Scientist: The target is the Rho termination factor N-terminal domain-containing protein from an unclassified Microbacterium.

Target sequence: MTEQHIVSAAAVKVSIGAAGGNRVAAILRRGDVVPGGVATEQIERLLDRGLIEAVEVADASDDSEAVSIPEGDPSEEWTAKQLDAYAVAKGIDLGSGKNKAEKAAALLAVQQ

Starting minibinder sequence: SMRAMMTLYEIFMEFLRAGPSRRELLEFRYNLRAMLAAPEAPDPDFDRLVRRNIRIINRMLRRMN

Here is the predicted structure of the unmutated complex.
């Protein structure tokens, strides 16, 4: 169970602290996930002002940049997200409009 | 910083291009005012851009009244 913060305002300025004391200002858009390195005090102020929202993500790995890809070859047993992540990892363009079965077939055909 | 100022400028231009309602203008102004109130990483050049954007919104709101 992981807690993330999503920007609910049109734009938010955050200060990201790096090791060594340098701080970088970043502008986040509505729908962006607030990155790590933002001070807890700033997070709390943004929450208090209604500019970001806390969300509990039951599948935090699904929303992270690292989707868990199952071992083995792609199949219809995989979710669409897993098939898309596999395609990205392998550099394969699936295109649009494909269902799960079509995605799995395309990935298997490329592997041949 | 220069990058943050460019990002805010682009966001604001996209916002204006969308033809915002009175409510959306009020909400964006609140967001901009919150940026000025934040104690983290003060940046006078960035704050100057924020204040300019607030003045633009205020002008637009006056034309709606």
């Amino acid at each position: 169970m992981t807690e993330q913060h999503i920007v609910s305002a049109a734009a938010v300025k955050v200060s990201i602290g790096a090791a060594g004391g340098n701080r970088v200002a970043a502008i986040l858009r509505r729908g962006d996930v607030v990155p790590g390195g933002v001070a807890t005090e700033q997070i709390e102020r943004l929450l208090d002002r209604g500019l970001i929202e806390a969300v509990e993500v039951a599948d935090a790995s699904d929303d992270s940049e690292a989707v868990s890809i199952p071992e083995g070859d792609p199949s219809e047993e995989w979710t669409a997200k897993q098939l898309d992540a596999y395609a990205v990892a392998k550099g394969i363009d699936l295109g649009s409009g494909k269902n799960k079965a079509e995605k799995a077939a395309a990935l298997l055909a490329v592997q041949q | 910083s220069m990058r943050a100022m460019m990002t805010l400028y682009e966001i604001f231009m996209e916002f204006l291009r969308a033809g915002p309602s009175r409510r959306e203008l009020l909400e964006f102004r609140y967001n901009l005012r919150a940026m000025l109130a934040a104690p983290e990483a003060p940046d006078p050049d960035f704050d100057r851009l924020v204040r300019r954007n607030i003045r633009i919104i205020n002008r637009m709101l006056r034309r709606m009244n």

Colleague: All structures and binding changes here are computed predictions, not laboratory measurements.

Scientist: What does E40→D do in the binder's loop?

Colleague: Predicted binding is about the same, so the starting design remains the running best. E40 rests against target Q42 and forms a salt bridge with target R45. The shorter aspartate keeps that bridge, loses Q42 and adds a backbone hydrogen bond to target R23. Nearby, binder A41 gains a backbone hydrogen bond to target K13, while binder P39 leaves R45. These gains and losses may cancel.

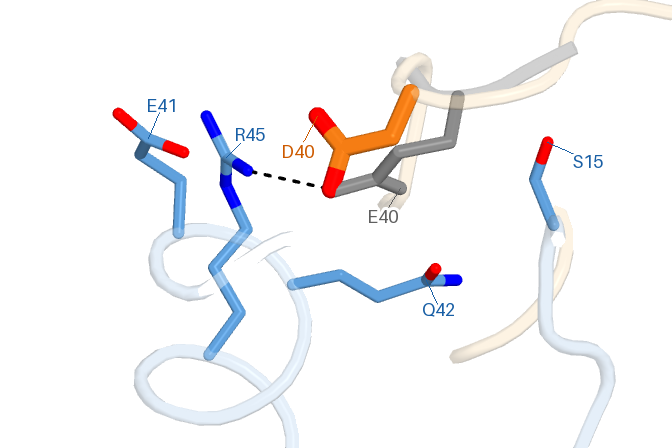
E40→D near target Q42 and R45, with the old side chain gray, the new one orange and target residues blue. Each close-up shows one of several predicted models, with close polar atoms joined by dashes; only those that persist from model to model count as bonds in the text.

Scientist: What about E14→Y/F46→W, in the first and third helices?

Colleague: The pair is predicted to weaken binding sharply and is dropped. Binder E14 forms a salt bridge with target R29, and binder F46 lies against target K13 and I27. Tyrosine removes the charge and tryptophan adds bulk. Either could be responsible, but this design cannot be placed reliably on the target, so its contacts are unknown.

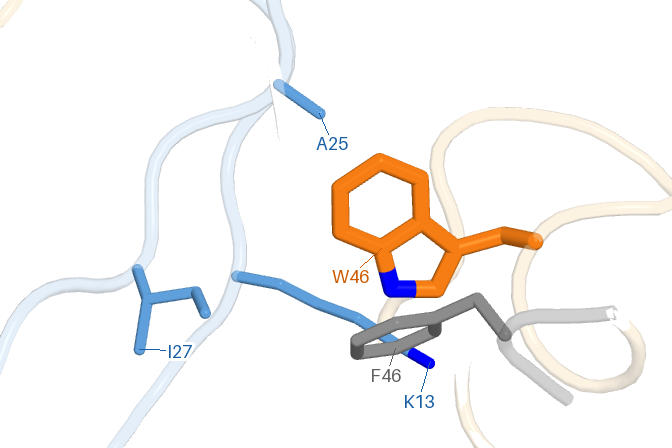
F46→W with target K13, A25 and I27.

Scientist: How does I11→F fare in the first helix?

Colleague: It is predicted to diminish binding greatly, so isoleucine stays. Binder I11 sits against target A11 and R29. There is no dependable bound structure with phenylalanine, but its rigid ring may be too large for that space.

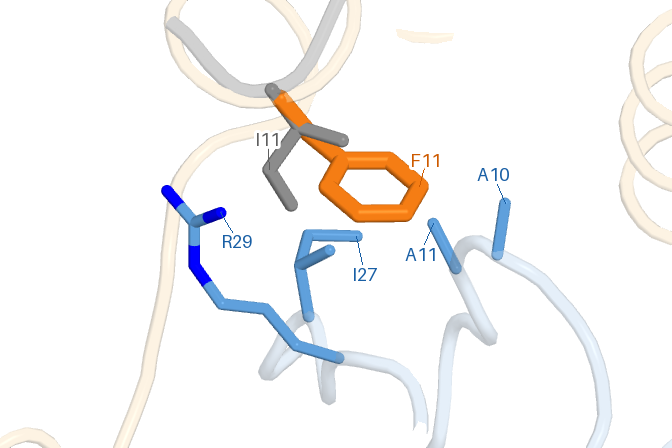
I11→F overlaid on the earlier pose, with target A10, A11, I27 and R29.

Scientist: And E14→I on its own?

Colleague: That is predicted to weaken binding severely, and the running best is unchanged. Isoleucine cannot replace the glutamate's salt bridge to target R29. The new arrangement is uncertain, but a loss this large from one mutation suggests that the charge pair matters.

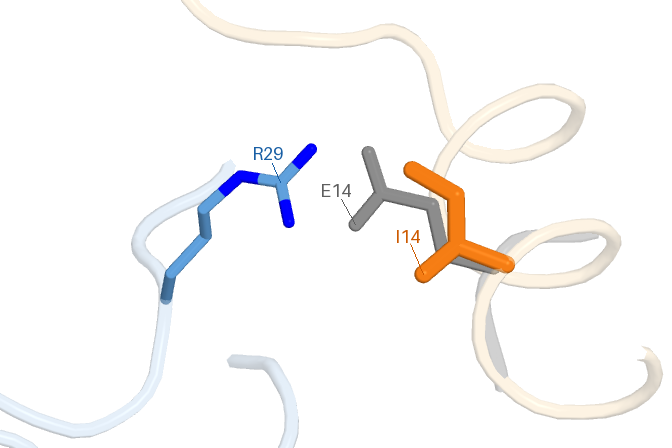
E14→I overlaid on the earlier pose, beside target R29.

Scientist: What happens with F28→W in the second helix?

Colleague: It is predicted to strengthen binding, and this design becomes the running best. F28 touches target A10, whereas tryptophan covers both A10 and A11. Those small alanines probably leave room for a broad ring. Elsewhere, binder A4 meets target A25 and binder E27 gains a salt bridge to target R30, while binder I11 loses target A11. The benefit may therefore extend beyond the ring itself.

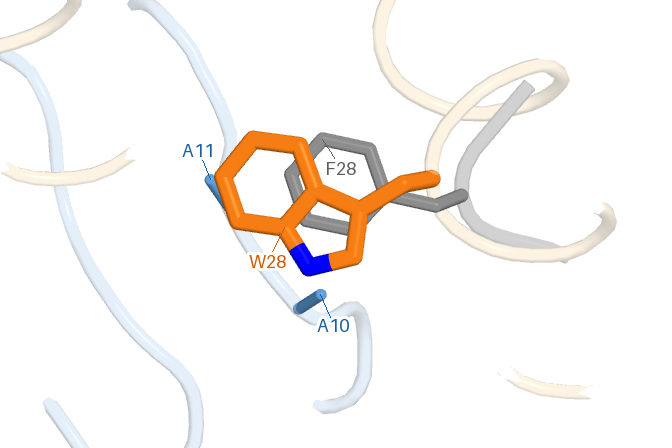
F28→W with target A10 and A11.

Scientist: With W28 in place, what does A34→V/M35→D do in the same helix?

Colleague: Together they are predicted to diminish binding steeply, and neither is kept. Binder A34 only grazes target R49 and L51, while binder M35 lies along the target strand at A11, V12 and K13. No trustworthy pose emerges for the pair. Burying a charged aspartate in methionine's place could be costly, but valine is also less suited to a helix than alanine, and the effects cannot be separated.

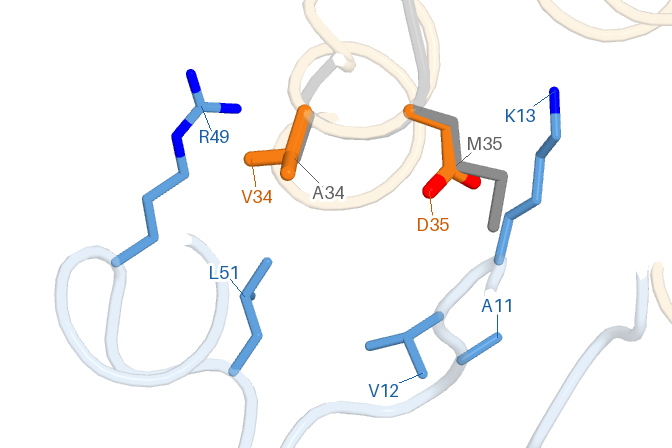
A34→V/M35→D overlaid on the earlier pose, with target A11, V12, K13, R49 and L51.

Scientist: What about L8→Q in the first helix?

Colleague: Binding is predicted to weaken greatly, so L8 remains. This leucine only brushes target I27, and the glutamine design has no reliable placement, so the contacts do not explain the loss. Leucine may help hold the binder's own helices together.

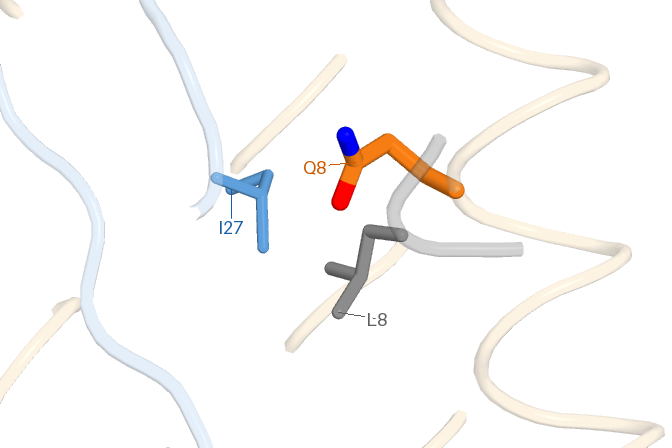
L8→Q overlaid on the earlier pose, near target I27.

Scientist: How does N31→K turn out in the second helix?

Colleague: It is predicted to diminish binding sharply and is set aside. Binder N31 makes only light contact with target A9, A10, A11 and L51. Where lysine would sit is unclear, but a long, charged side chain plausibly fits poorly among these nonpolar residues.

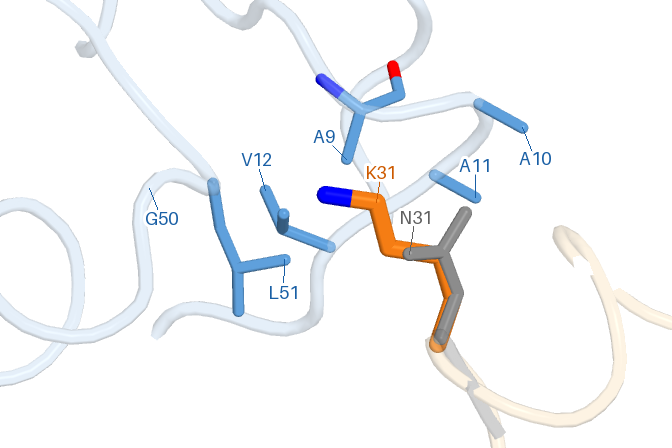
N31→K overlaid on the earlier pose, with target A9, A10, A11 and L51.

Scientist: What does L8→Y do?

Colleague: Tyrosine is predicted to weaken binding by a wide margin, leaving the running best as it is. The bound arrangement is unresolved, and leucine's faint contact with target I27 again explains little. Since both glutamine and tyrosine fare badly, the position may need leucine's shape as well as its nonpolar character.

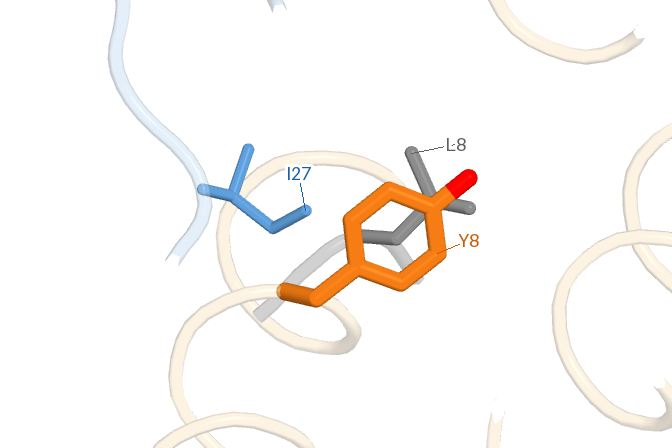
L8→Y near target I27.

Scientist: And E27→H in the second helix?

Colleague: This mutation is predicted to diminish binding, so glutamate is retained. Binder E27 pairs with the positive charge of target R30. Histidine is mostly neutral and would probably lose that attraction, though the modelled complex is too uncertain to show it.

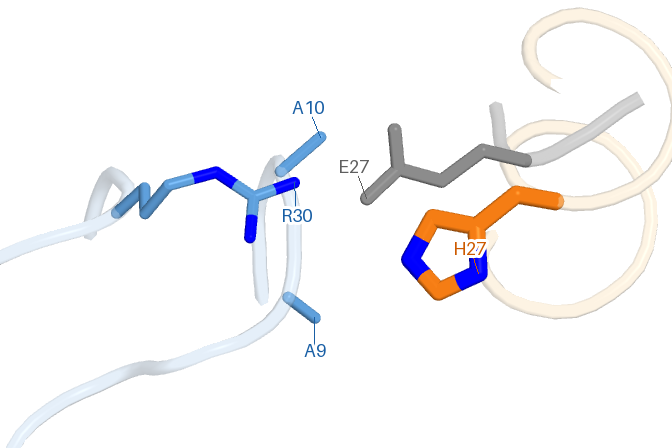
E27→H with target A9, A10 and R30.

Scientist: What comes of T7→R/A41→M, in the first helix and the loop?

Colleague: The pair is predicted to boost binding, and both mutations join the running best. Binder A41 has no consistent target contact, but methionine reaches target S15, R23, V24 and A25. Binder R7 keeps threonine's contact with target I27, although it brings a positive charge close to target R29. Methionine's added contact surface is a plausible source of the gain, but neither mutation appears alone, so neither can take the credit.

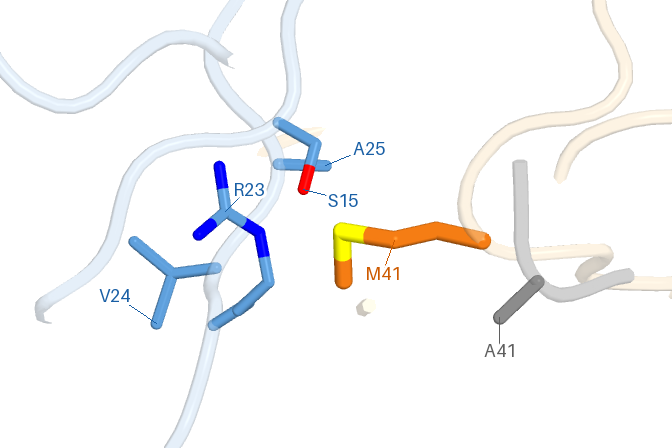
A41→M with target S15, R23, V24 and A25.

Scientist: How about E14→W/P39→D, also in the first helix and the loop?

Colleague: They are predicted to weaken binding severely and are discarded. Binder W14 loses the salt bridge to target R29 and finds no stable partner. Binder D39 trades proline's contact with target R45 for contact and a salt bridge with target K13. Binder M41 also gains a backbone hydrogen bond to K13, while binder Y30 loses target L51. The new bonds apparently do not cover the losses. That fits the earlier E14 replacements, though removing proline could also loosen the loop.

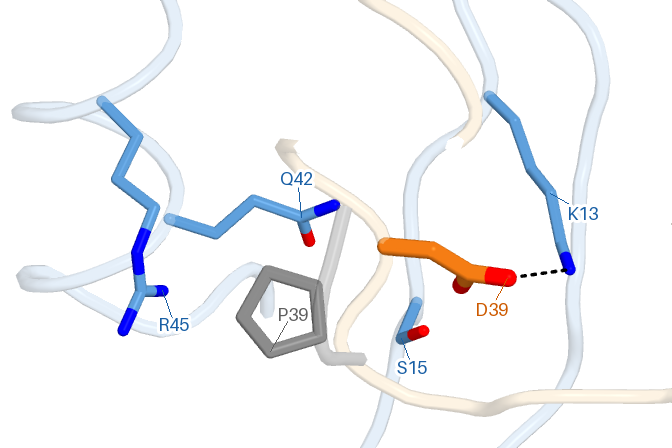
P39→D with target K13, S15, Q42 and R45.

Scientist: What is the result of L8→F/E40→Y?

Colleague: Binding is predicted to diminish greatly, so neither is carried forward. Tyrosine cannot reproduce binder E40's salt bridge to target R45, and phenylalanine puts a ring in place of the leucine that skims target I27. With no credible pose and two mutations at once, the cause remains open, though position 8 has already tolerated other replacements poorly.

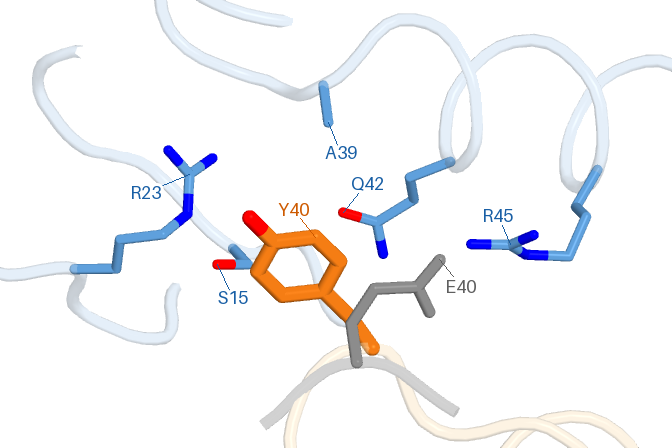
E40→Y overlaid on the earlier pose, with target S15, R23, Q42 and R45.

Scientist: What does I11→L do?

Colleague: Leucine is predicted to strengthen binding, giving a new running best. It leans on target R29 just as isoleucine does, while binder N31 gains a hydrogen bond to the backbone of target A10. Moving the side chain's branch point may let the helices settle more favorably without the bulk of phenylalanine.

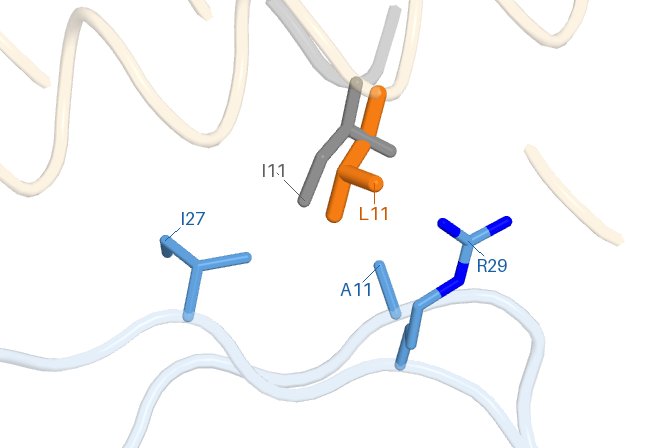
I11→L with target A11, I27 and R29.

Scientist: And F46→W by itself?

Colleague: It is predicted to weaken binding drastically, so F46 stays. Phenylalanine fits against target K13 and I27, whereas the tryptophan design cannot be positioned with confidence. The larger ring may not fit there. This mutation could thus have contributed to the result for E14→Y/F46→W, although the surrounding design now differs.

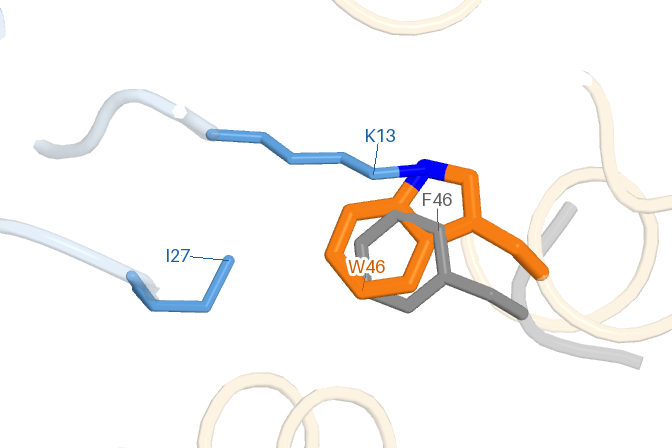
F46→W with target K13 and I27.

Scientist: How does N31→S fare?

Colleague: Serine is predicted to boost binding and enters the running best. Asparagine hydrogen-bonds to the backbone of target A10. Serine bonds to the backbone of both A10 and A11 and nestles against A11, while binder A34 now rests on target L51. A small polar group seems to let the helix approach closely, which would also explain the poor result with lysine.

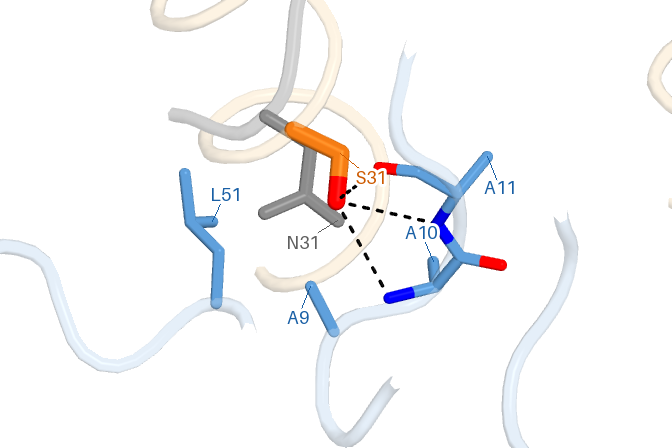
N31→S with target A9, A10, A11 and L51.

Scientist: What about L11→I/M41→G?

Colleague: The combination is predicted to diminish binding and is not adopted. Binder I11 keeps the contact with target R29 and adds target I27, but glycine loses methionine's hold on target S15, R23, V24 and A25. Losing that patch probably matters. However, returning to isoleucine also reverses a favorable mutation, so the loss cannot be assigned to glycine alone.

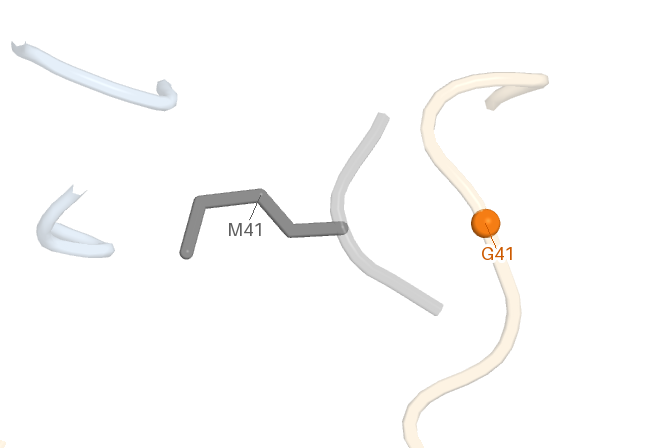
M41→G with the old binder overlaid on the new pose and no target residue near enough to draw.

Scientist: Which design is best overall?

Colleague: The one carrying T7→R/I11→L/F28→W/N31→S/A41→M. Together these mutations are predicted to strengthen binding greatly over the start, and the interface is modelled with confidence.

Final sequence: SMRAMMRLYELFMEFLRAGPSRRELLEWRYSLRAMLAAPEMPDPDFDRLVRRNIRIINRMLRRMN

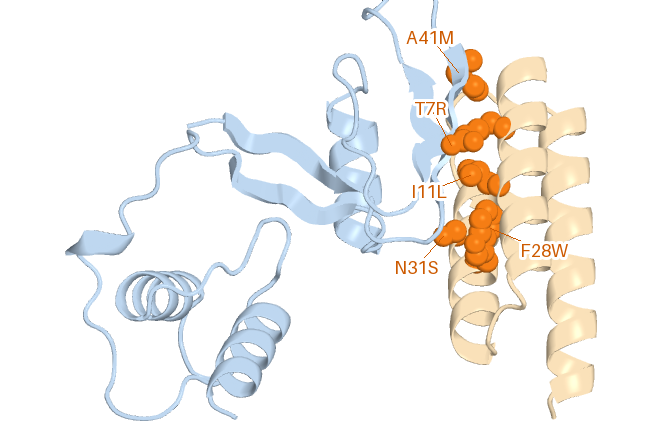
The final complex, with the target pale blue, the binder pale orange and side chains that differ from the start as orange spheres.

Scientist: What does this target want from a binder?

Colleague: The predictions favor close, largely nonpolar contact along its strands and neighboring loops. Binder W28 and M35 cover the target stretch from A10 to K13, where a small polar residue, binder S31, bonds to the backbone. Binder A4, R7 and F46 gather around target I27. Binder Y30 and A34 meet target L51, with Y30 also bonding to the backbone of target R49. Binder M41 reaches target S15 and R23 to A25, though its benefit is seen only together with R7.

They also favor acidic side chains facing the target's arginines: binder E14 with R29, E27 with R30, and either glutamate or aspartate at binder position 40 with R45.

In the binder, the predictions argue against removing those charges, replacing L8 with a polar or aromatic residue, putting lysine at 31 and, less certainly, putting aspartate at 35. Size has to be judged site by site: tryptophan is preferred to phenylalanine at 28, the reverse holds at 46, and position 11 does best with leucine.